# Fitting an antibody to a charged helical face of a phage protein

A surface crowded with lysines and carboxylates is already well served by water. A binder has to repay the cost of displacing that water, and it has to do so where opposite charges lie side by side, with nonpolar side chains among them. The target here, a phage protein from bacteria, poses this problem on a largely helical face, and the binder is an antibody Fv.

Target sequence: MKIITDKLTLNELNALAANIFGNMVKAVVDVNREIIAVDAELHSDLEALLLENGSKQKDLWGINFYPELKGDEFVEFDSMINVRPSHGNKSRGVDNKEICSKIIEIVAKRVK

Starting design: VH: QVQLQESGPGLVKPSQTLSLTCSFSGFSLSTSDLAVGWIRQPSGKGLEWLAYIDYTGDEYYNPSLKSRLTISKDTSKNQVSLKITSVTAADTAVYFCARRINSKDDYWGQGTLVTVSS VL: DIQMTQSTSSLSASVGDRVTITCRASQRVGFFVAWYQQKPGKAVKLLIYYADELKSGVPSRFSGSGSGTDYTLTISSLQQEDFATYFCQQRYLNTVTFGQGTKLEIK

All structures and outcomes here come from computational prediction, with no assay behind them. Binder residues are marked HC (heavy chain) or LC (light chain), and unmarked residues belong to the target. Numbering runs sequentially along each chain rather than following an antibody scheme. Each variant is made from, and compared with, the template, meaning the best design so far.

## The light-chain loops and nearby framework

What does LC L93→S, in CDR-L3, do to the starting design? It is predicted to be deleterious. The leucine lies against a nonpolar patch formed by target F74, I104, V107 and A108, whereas serine holds no lasting contact. A small polar side chain probably leaves this patch uncovered, and the template keeps its leucine.

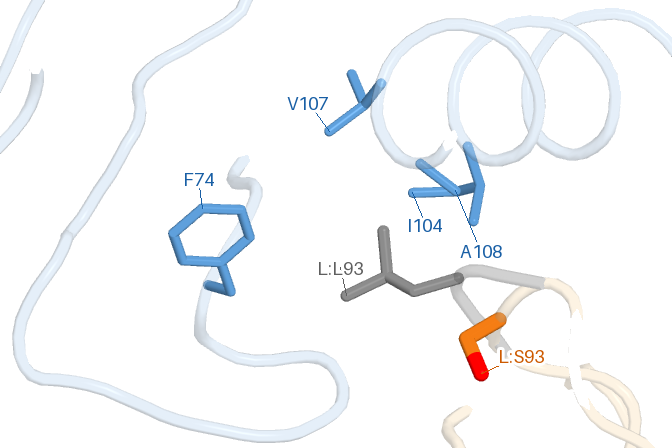
LC L93→S is shown with the old side chain in gray, the new one in orange, and target F74, I104, V107 and A108 in blue. Each close-up shows one of several predicted models, with close polar atoms joined by dashes; only those that persist from model to model count as bonds in the text.

How does a variant fare with a mutation in each light-chain loop, LC G30→L, LC D52→G and LC N94→S? It comes out behind in the prediction. LC position 30 trades a backbone hydrogen bond to target D72 for packing against it, LC position 52 loses its salt bridge to K97, and the serine only grazes A108, where asparagine had rested. HC S103 gains a hydrogen bond to E105. Any of the losses could matter, but their effects cannot be separated.

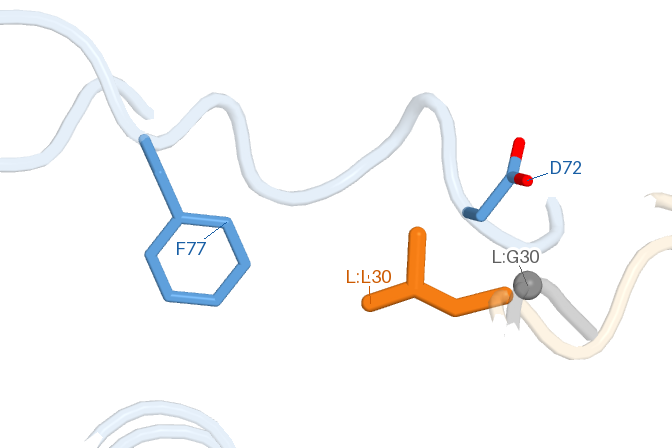
LC G30→L is shown with target D72 and F77.

What follows from LC Y49→F, in the framework? Predicted binding is unchanged, and tyrosine stays. Either ring only brushes target E98, so the hydroxyl seems to contribute little. A salt bridge appears elsewhere, between HC D54 and target K109, without shifting the outcome.

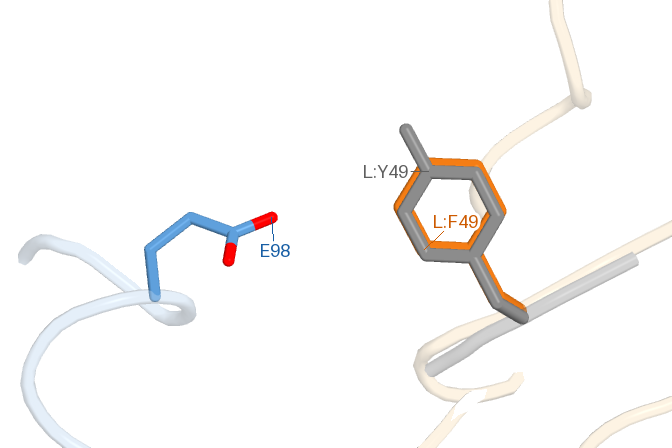
LC Y49→F appears beside target E98.

And if a hydroxyl is added in CDR-L1, with LC F31→Y? Predicted binding is sharply reduced, so phenylalanine remains. Both rings lie against target K97 and C100, and the contacts do not explain the drop. One possibility is that the hydroxyl is crowded, or shielded from water without a partner.

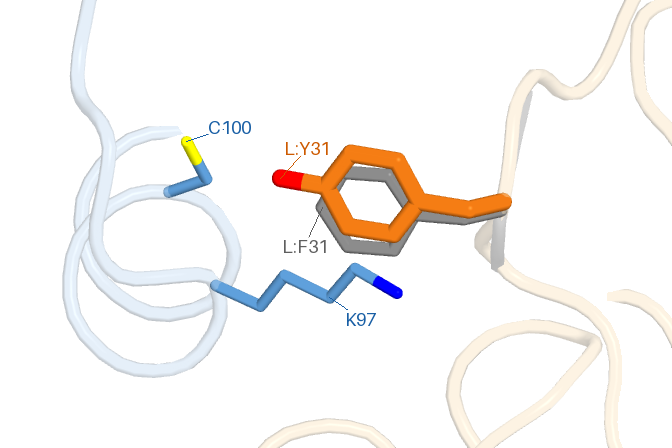
LC F31→Y is drawn with target K97 and C100.

## Along the target's C-terminal helix

What is the effect of a positive charge in CDR-H3, through HC N102→K? The mutation is predicted to be neutral and is not kept. Asparagine hydrogen-bonds to target E98, while lysine lies along that glutamate and forms a salt bridge with it. Meanwhile LC R91 gains a salt bridge to E105, and LC Y50 loses its hydrogen bond to E98. The new ion pairs may just offset that loss and the cost of stripping water from the charges.

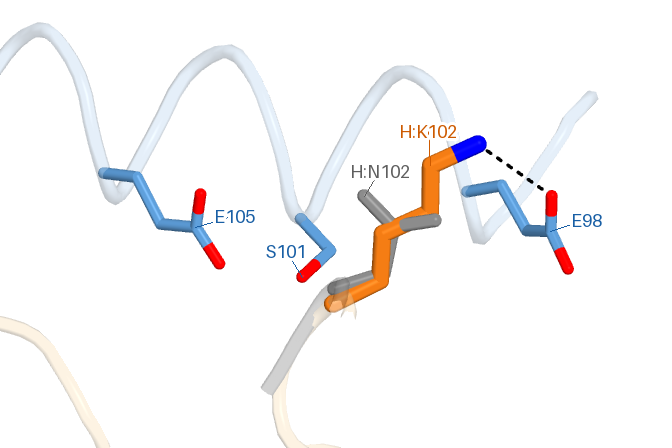
HC N102→K is shown with target E98, S101 and E105.

How does an aromatic ring do in CDR-L3, with LC L93→F? It comes out level in the prediction, and leucine stays. Phenylalanine covers the same target residues, F74, I104, V107 and A108, and HC D54 again picks up a salt bridge to K109. Set beside the serine variant, this suggests that the patch needs nonpolar bulk but accepts more than one shape.

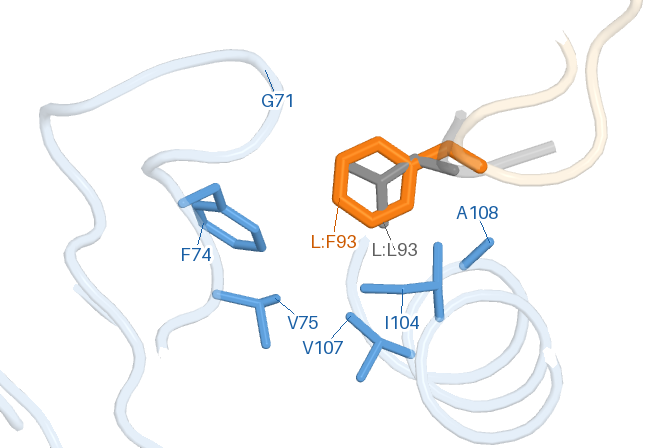
LC L93→F is drawn among target G71, F74, V75, I104, V107 and A108.

What happens when HC D58→Q replaces an acid with an amide in CDR-H2? Predicted binding is reduced. Aspartate forms a salt bridge with target K109, which glutamine scarcely reaches. The negative charge probably matters for holding this lysine, and the template retains it.

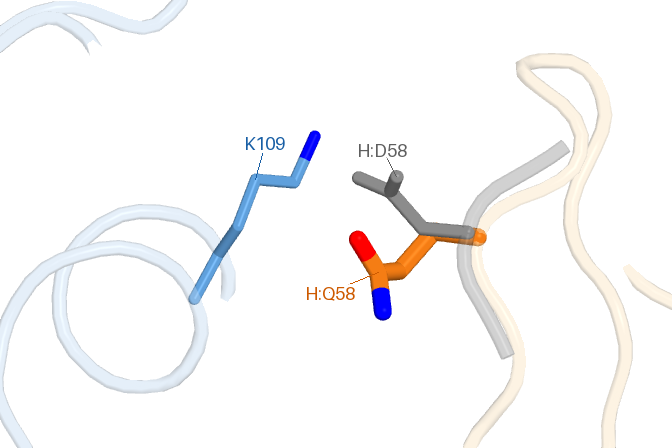
HC D58→Q appears with target K109.

## The CDR-L1 edge and CDR-H3

Where does LC Q27→H, in CDR-L1, leave the design? It comes out ahead in the prediction and becomes the template. Glutamine only skims target K70 and G71, whereas histidine settles against K70, perhaps because a flat ring suits the lysine's hydrocarbon stem. The contacts explain this only partly, since LC R28 stops packing against D72 and LC Y92 loses its hydrogen bond to the G71 backbone.

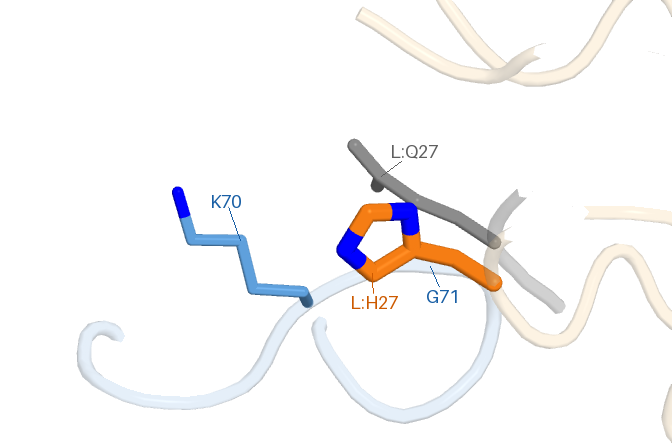
LC Q27→H is shown next to target K70 and G71.

What about a nonpolar side chain in CDR-H3, with HC N102→L? This is predicted to be beneficial, and leucine joins the template. The hydrogen bond to target E98 gives way to packing against both E98 and target K102, and HC Y55 gains a hydrogen bond to that lysine. Charged residues have nonpolar stems, and leucine plausibly covers them without the desolvation cost that asparagine or lysine would bring.

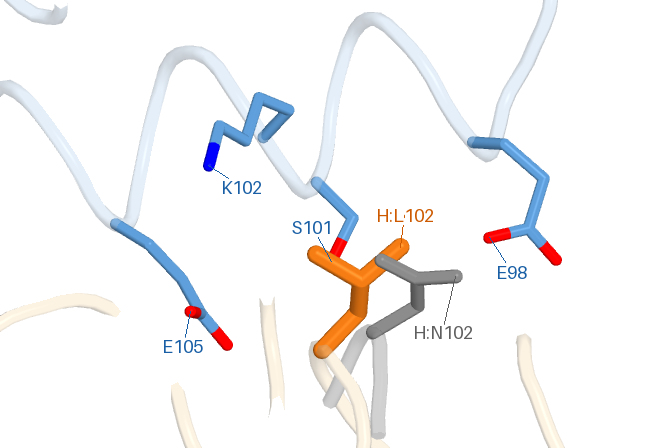
HC N102→L is drawn with target E98, S101, K102 and E105.

## Where CDR-H2 meets CDR-L3

How does the design respond to HC Y60→F, in CDR-H2? Predicted binding is unchanged, and so is the template. Tyrosine makes only glancing contact with target A108 and K109, while phenylalanine rests against K109. That closer contact seems to be worth little here.

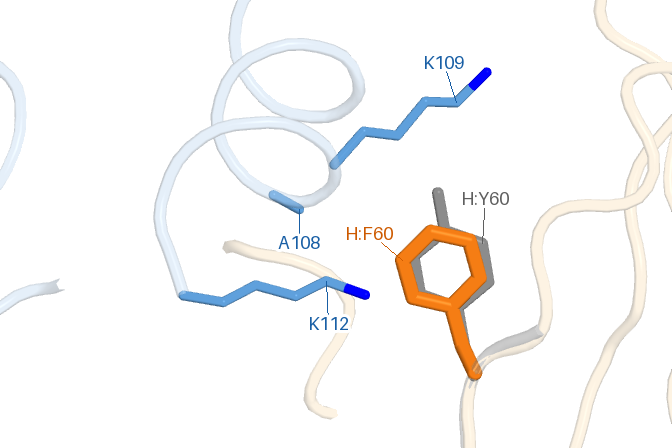
HC Y60→F appears with target A108, K109 and K112.

What comes of exchanging a ring for a charge in CDR-L3, with LC Y92→K? It is predicted to be strongly deleterious, and tyrosine stays. Lysine keeps the contacts with target G71, D72 and I104, and even adds a salt bridge to D72 and a hydrogen bond to its backbone. Elsewhere, however, HC D58 loses its packing and salt bridge with K109, and LC L93 comes away from A108. The ring may help seat the whole binder in a way that a flexible lysine cannot.

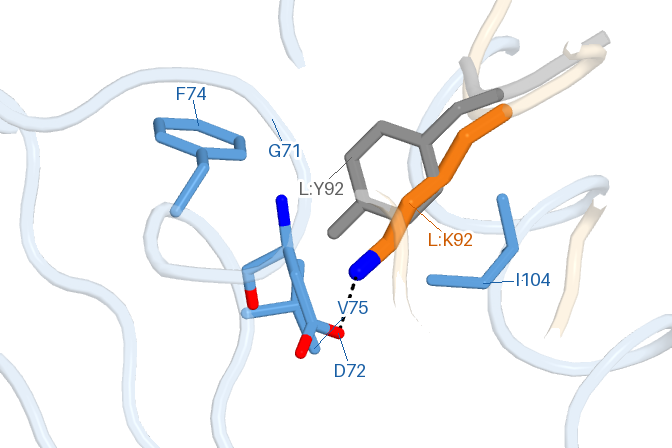
LC Y92→K is shown among target G71, D72, F74, V75 and I104.

What results when HC Y60→F is combined with LC R91→N and LC N94→M, both in CDR-L3? Predicted binding is improved, and all three mutations enter the template. Methionine lies against target E105 and A108, where the template's asparagine only brushes A108. The phenylalanine now rests on both A108 and K109, while LC position 91 has no stable target contact before or after. HC L102 and HC S103 gain backbone hydrogen bonds to S101 and E105 respectively, and LC Y50 loses its hydrogen bond to E98.

Methionine's nonpolar reach is a plausible cause, given that HC Y60→F alone is neutral. Removing the arginine could also help the loops settle, however, and neither light-chain mutation is tested alone.

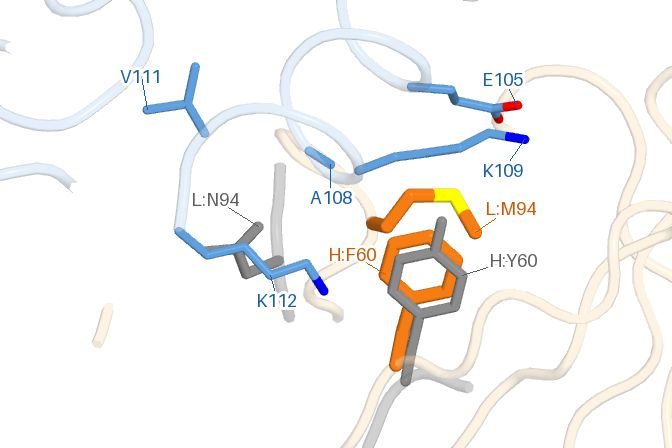
HC Y60→F and LC N94→M are drawn with target E105, A108, K109, V111 and K112.

What does the reversal HC F60→Y do in this setting? It is predicted to be neutral, and the template keeps phenylalanine. Tyrosine still lies against target A108 but no longer against K109. Either ring appears to serve, which points to one or both light-chain mutations as the source of the preceding gain.

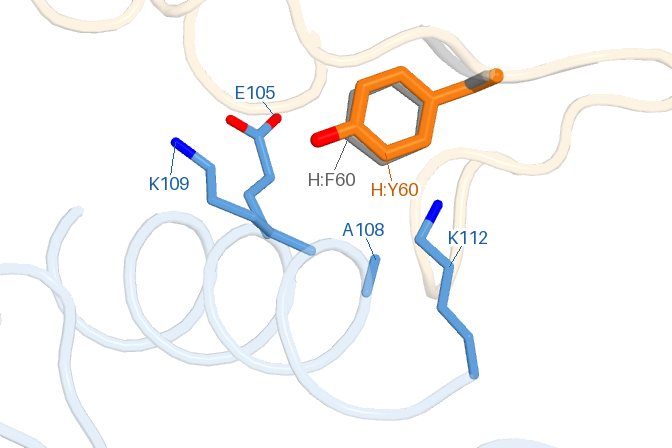
HC F60→Y is shown with target E105, A108, K109 and K112.

## Across the light-chain face and CDR-H2

And another reversal, LC H27→Q in CDR-L1? The variant draws level in the prediction, so histidine stays. Glutamine now rests against target K70, as histidine does, and also hydrogen-bonds to the G71 backbone. Histidine's earlier advantage therefore seems to depend on the rest of the design.

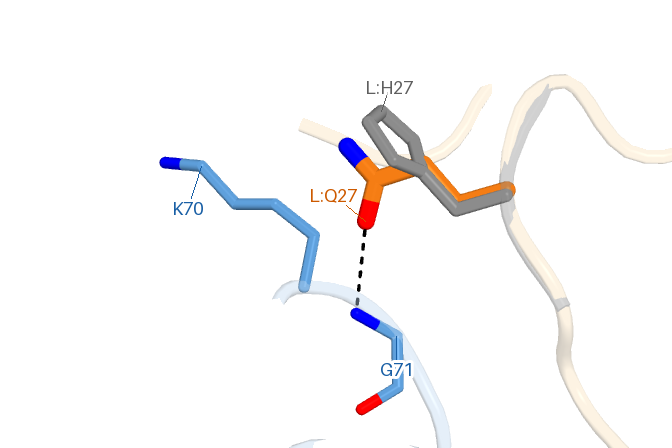
LC H27→Q appears beside target K70 and G71.

How do LC V29→L, LC Y50→N and LC L93→I, one in each light-chain loop, fare together? They come out behind in the prediction, and none is kept. LC position 29 hardly meets target D72 either way. The tyrosine spans K97, E98 and S101 and makes a backbone hydrogen bond to K97, but asparagine retains only the packing on K97. Isoleucine covers F74, I104 and A108 but misses V107.

HC L102 and HC S103 also lose their backbone hydrogen bonds to S101 and E105, although HC L102 gains packing against S101 and HC D33 no longer sits near the like charge of E34. Thinner coverage of the helix is a reasonable explanation, but no single mutation can be blamed.

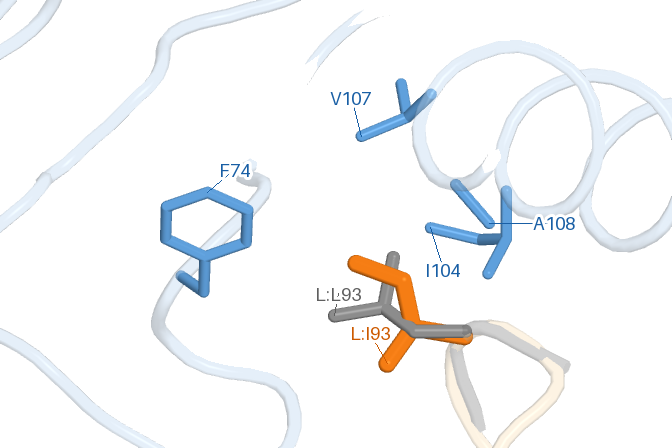
LC L93→I is drawn with target F74, I104, V107 and A108.

What does a smaller ring do in CDR-H2, with HC Y55→H? Predicted binding is unchanged, and tyrosine remains. Tyrosine hydrogen-bonds to target E34 and K102, while histidine keeps only the bond to E34. The link to the lysine appears dispensable.

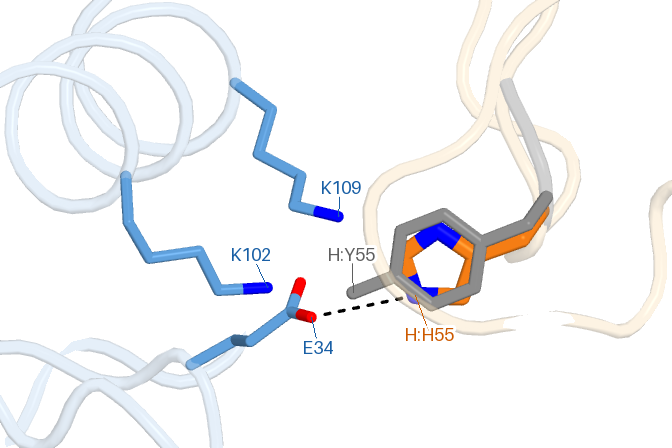
HC Y55→H is shown with target E34, K102 and K109.

What is the effect of removing a charge in CDR-L2, through LC E53→Q? It is predicted to be neutral, and the template keeps glutamate. The salt bridge to target K97 dwindles to a passing contact. LC D52 also pairs with that lysine, which may make a second acid redundant.

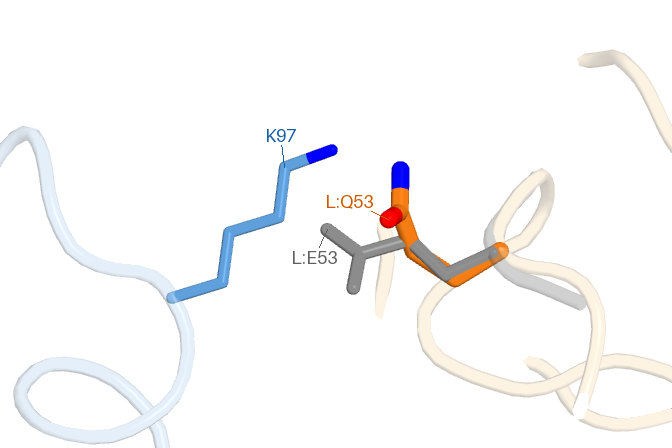
LC E53→Q appears next to target K97.

## The whole interface

The best design overall carries HC Y60→F, HC N102→L, LC Q27→H, LC R91→N and LC N94→M. It comes out far ahead of the start in the prediction, and its interface is modelled with confidence.

Final design: VH: QVQLQESGPGLVKPSQTLSLTCSFSGFSLSTSDLAVGWIRQPSGKGLEWLAYIDYTGDEFYNPSLKSRLTISKDTSKNQVSLKITSVTAADTAVYFCARRILSKDDYWGQGTLVTVSS VL: DIQMTQSTSSLSASVGDRVTITCRASHRVGFFVAWYQQKPGKAVKLLIYYADELKSGVPSRFSGSGSGTDYTLTISSLQQEDFATYFCQQNYLMTVTFGQGTKLEIK

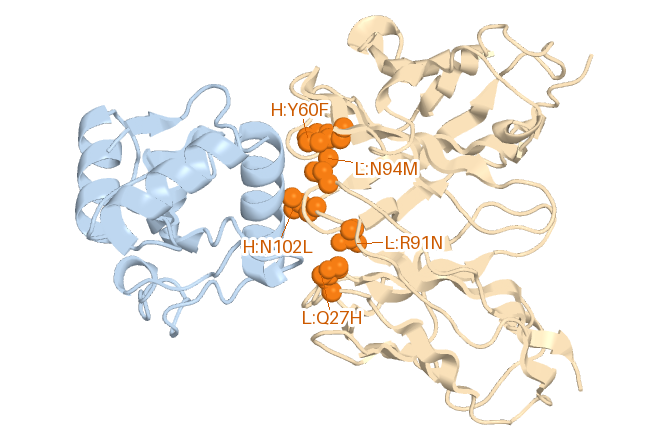
The final complex is shown with the target in pale blue, the binder in pale orange, and the side chains that differ from the start as orange spheres.

Despite the target's many charges, the predictions favor nonpolar coverage of its helical face. They call for leucine or phenylalanine at LC position 93, over target F74, I104, V107 and A108, and leucine at HC position 102, against target E98 and K102. They also favor LC F31 against K97 and C100, and LC Y92 against G71, D72 and I104. Support for LC M94 with LC N91, and for keeping LC Y50, comes only from combined mutations.

Among the charges, the predictions favor an acid at HC position 58, facing target K109. The acid at LC position 53 is optional while LC D52 is present. HC positions 55 and 60 and LC position 49 tolerate the alternative rings tried, and LC position 27 accepts histidine or glutamine in the final setting.

The mutations to avoid, on these predictions, are above all tyrosine at LC position 31 and lysine at LC position 92, followed by serine at LC position 93 and glutamine at HC position 58. An added salt bridge does not by itself improve predicted binding, so it should be weighed against what the rest of the interface gives up.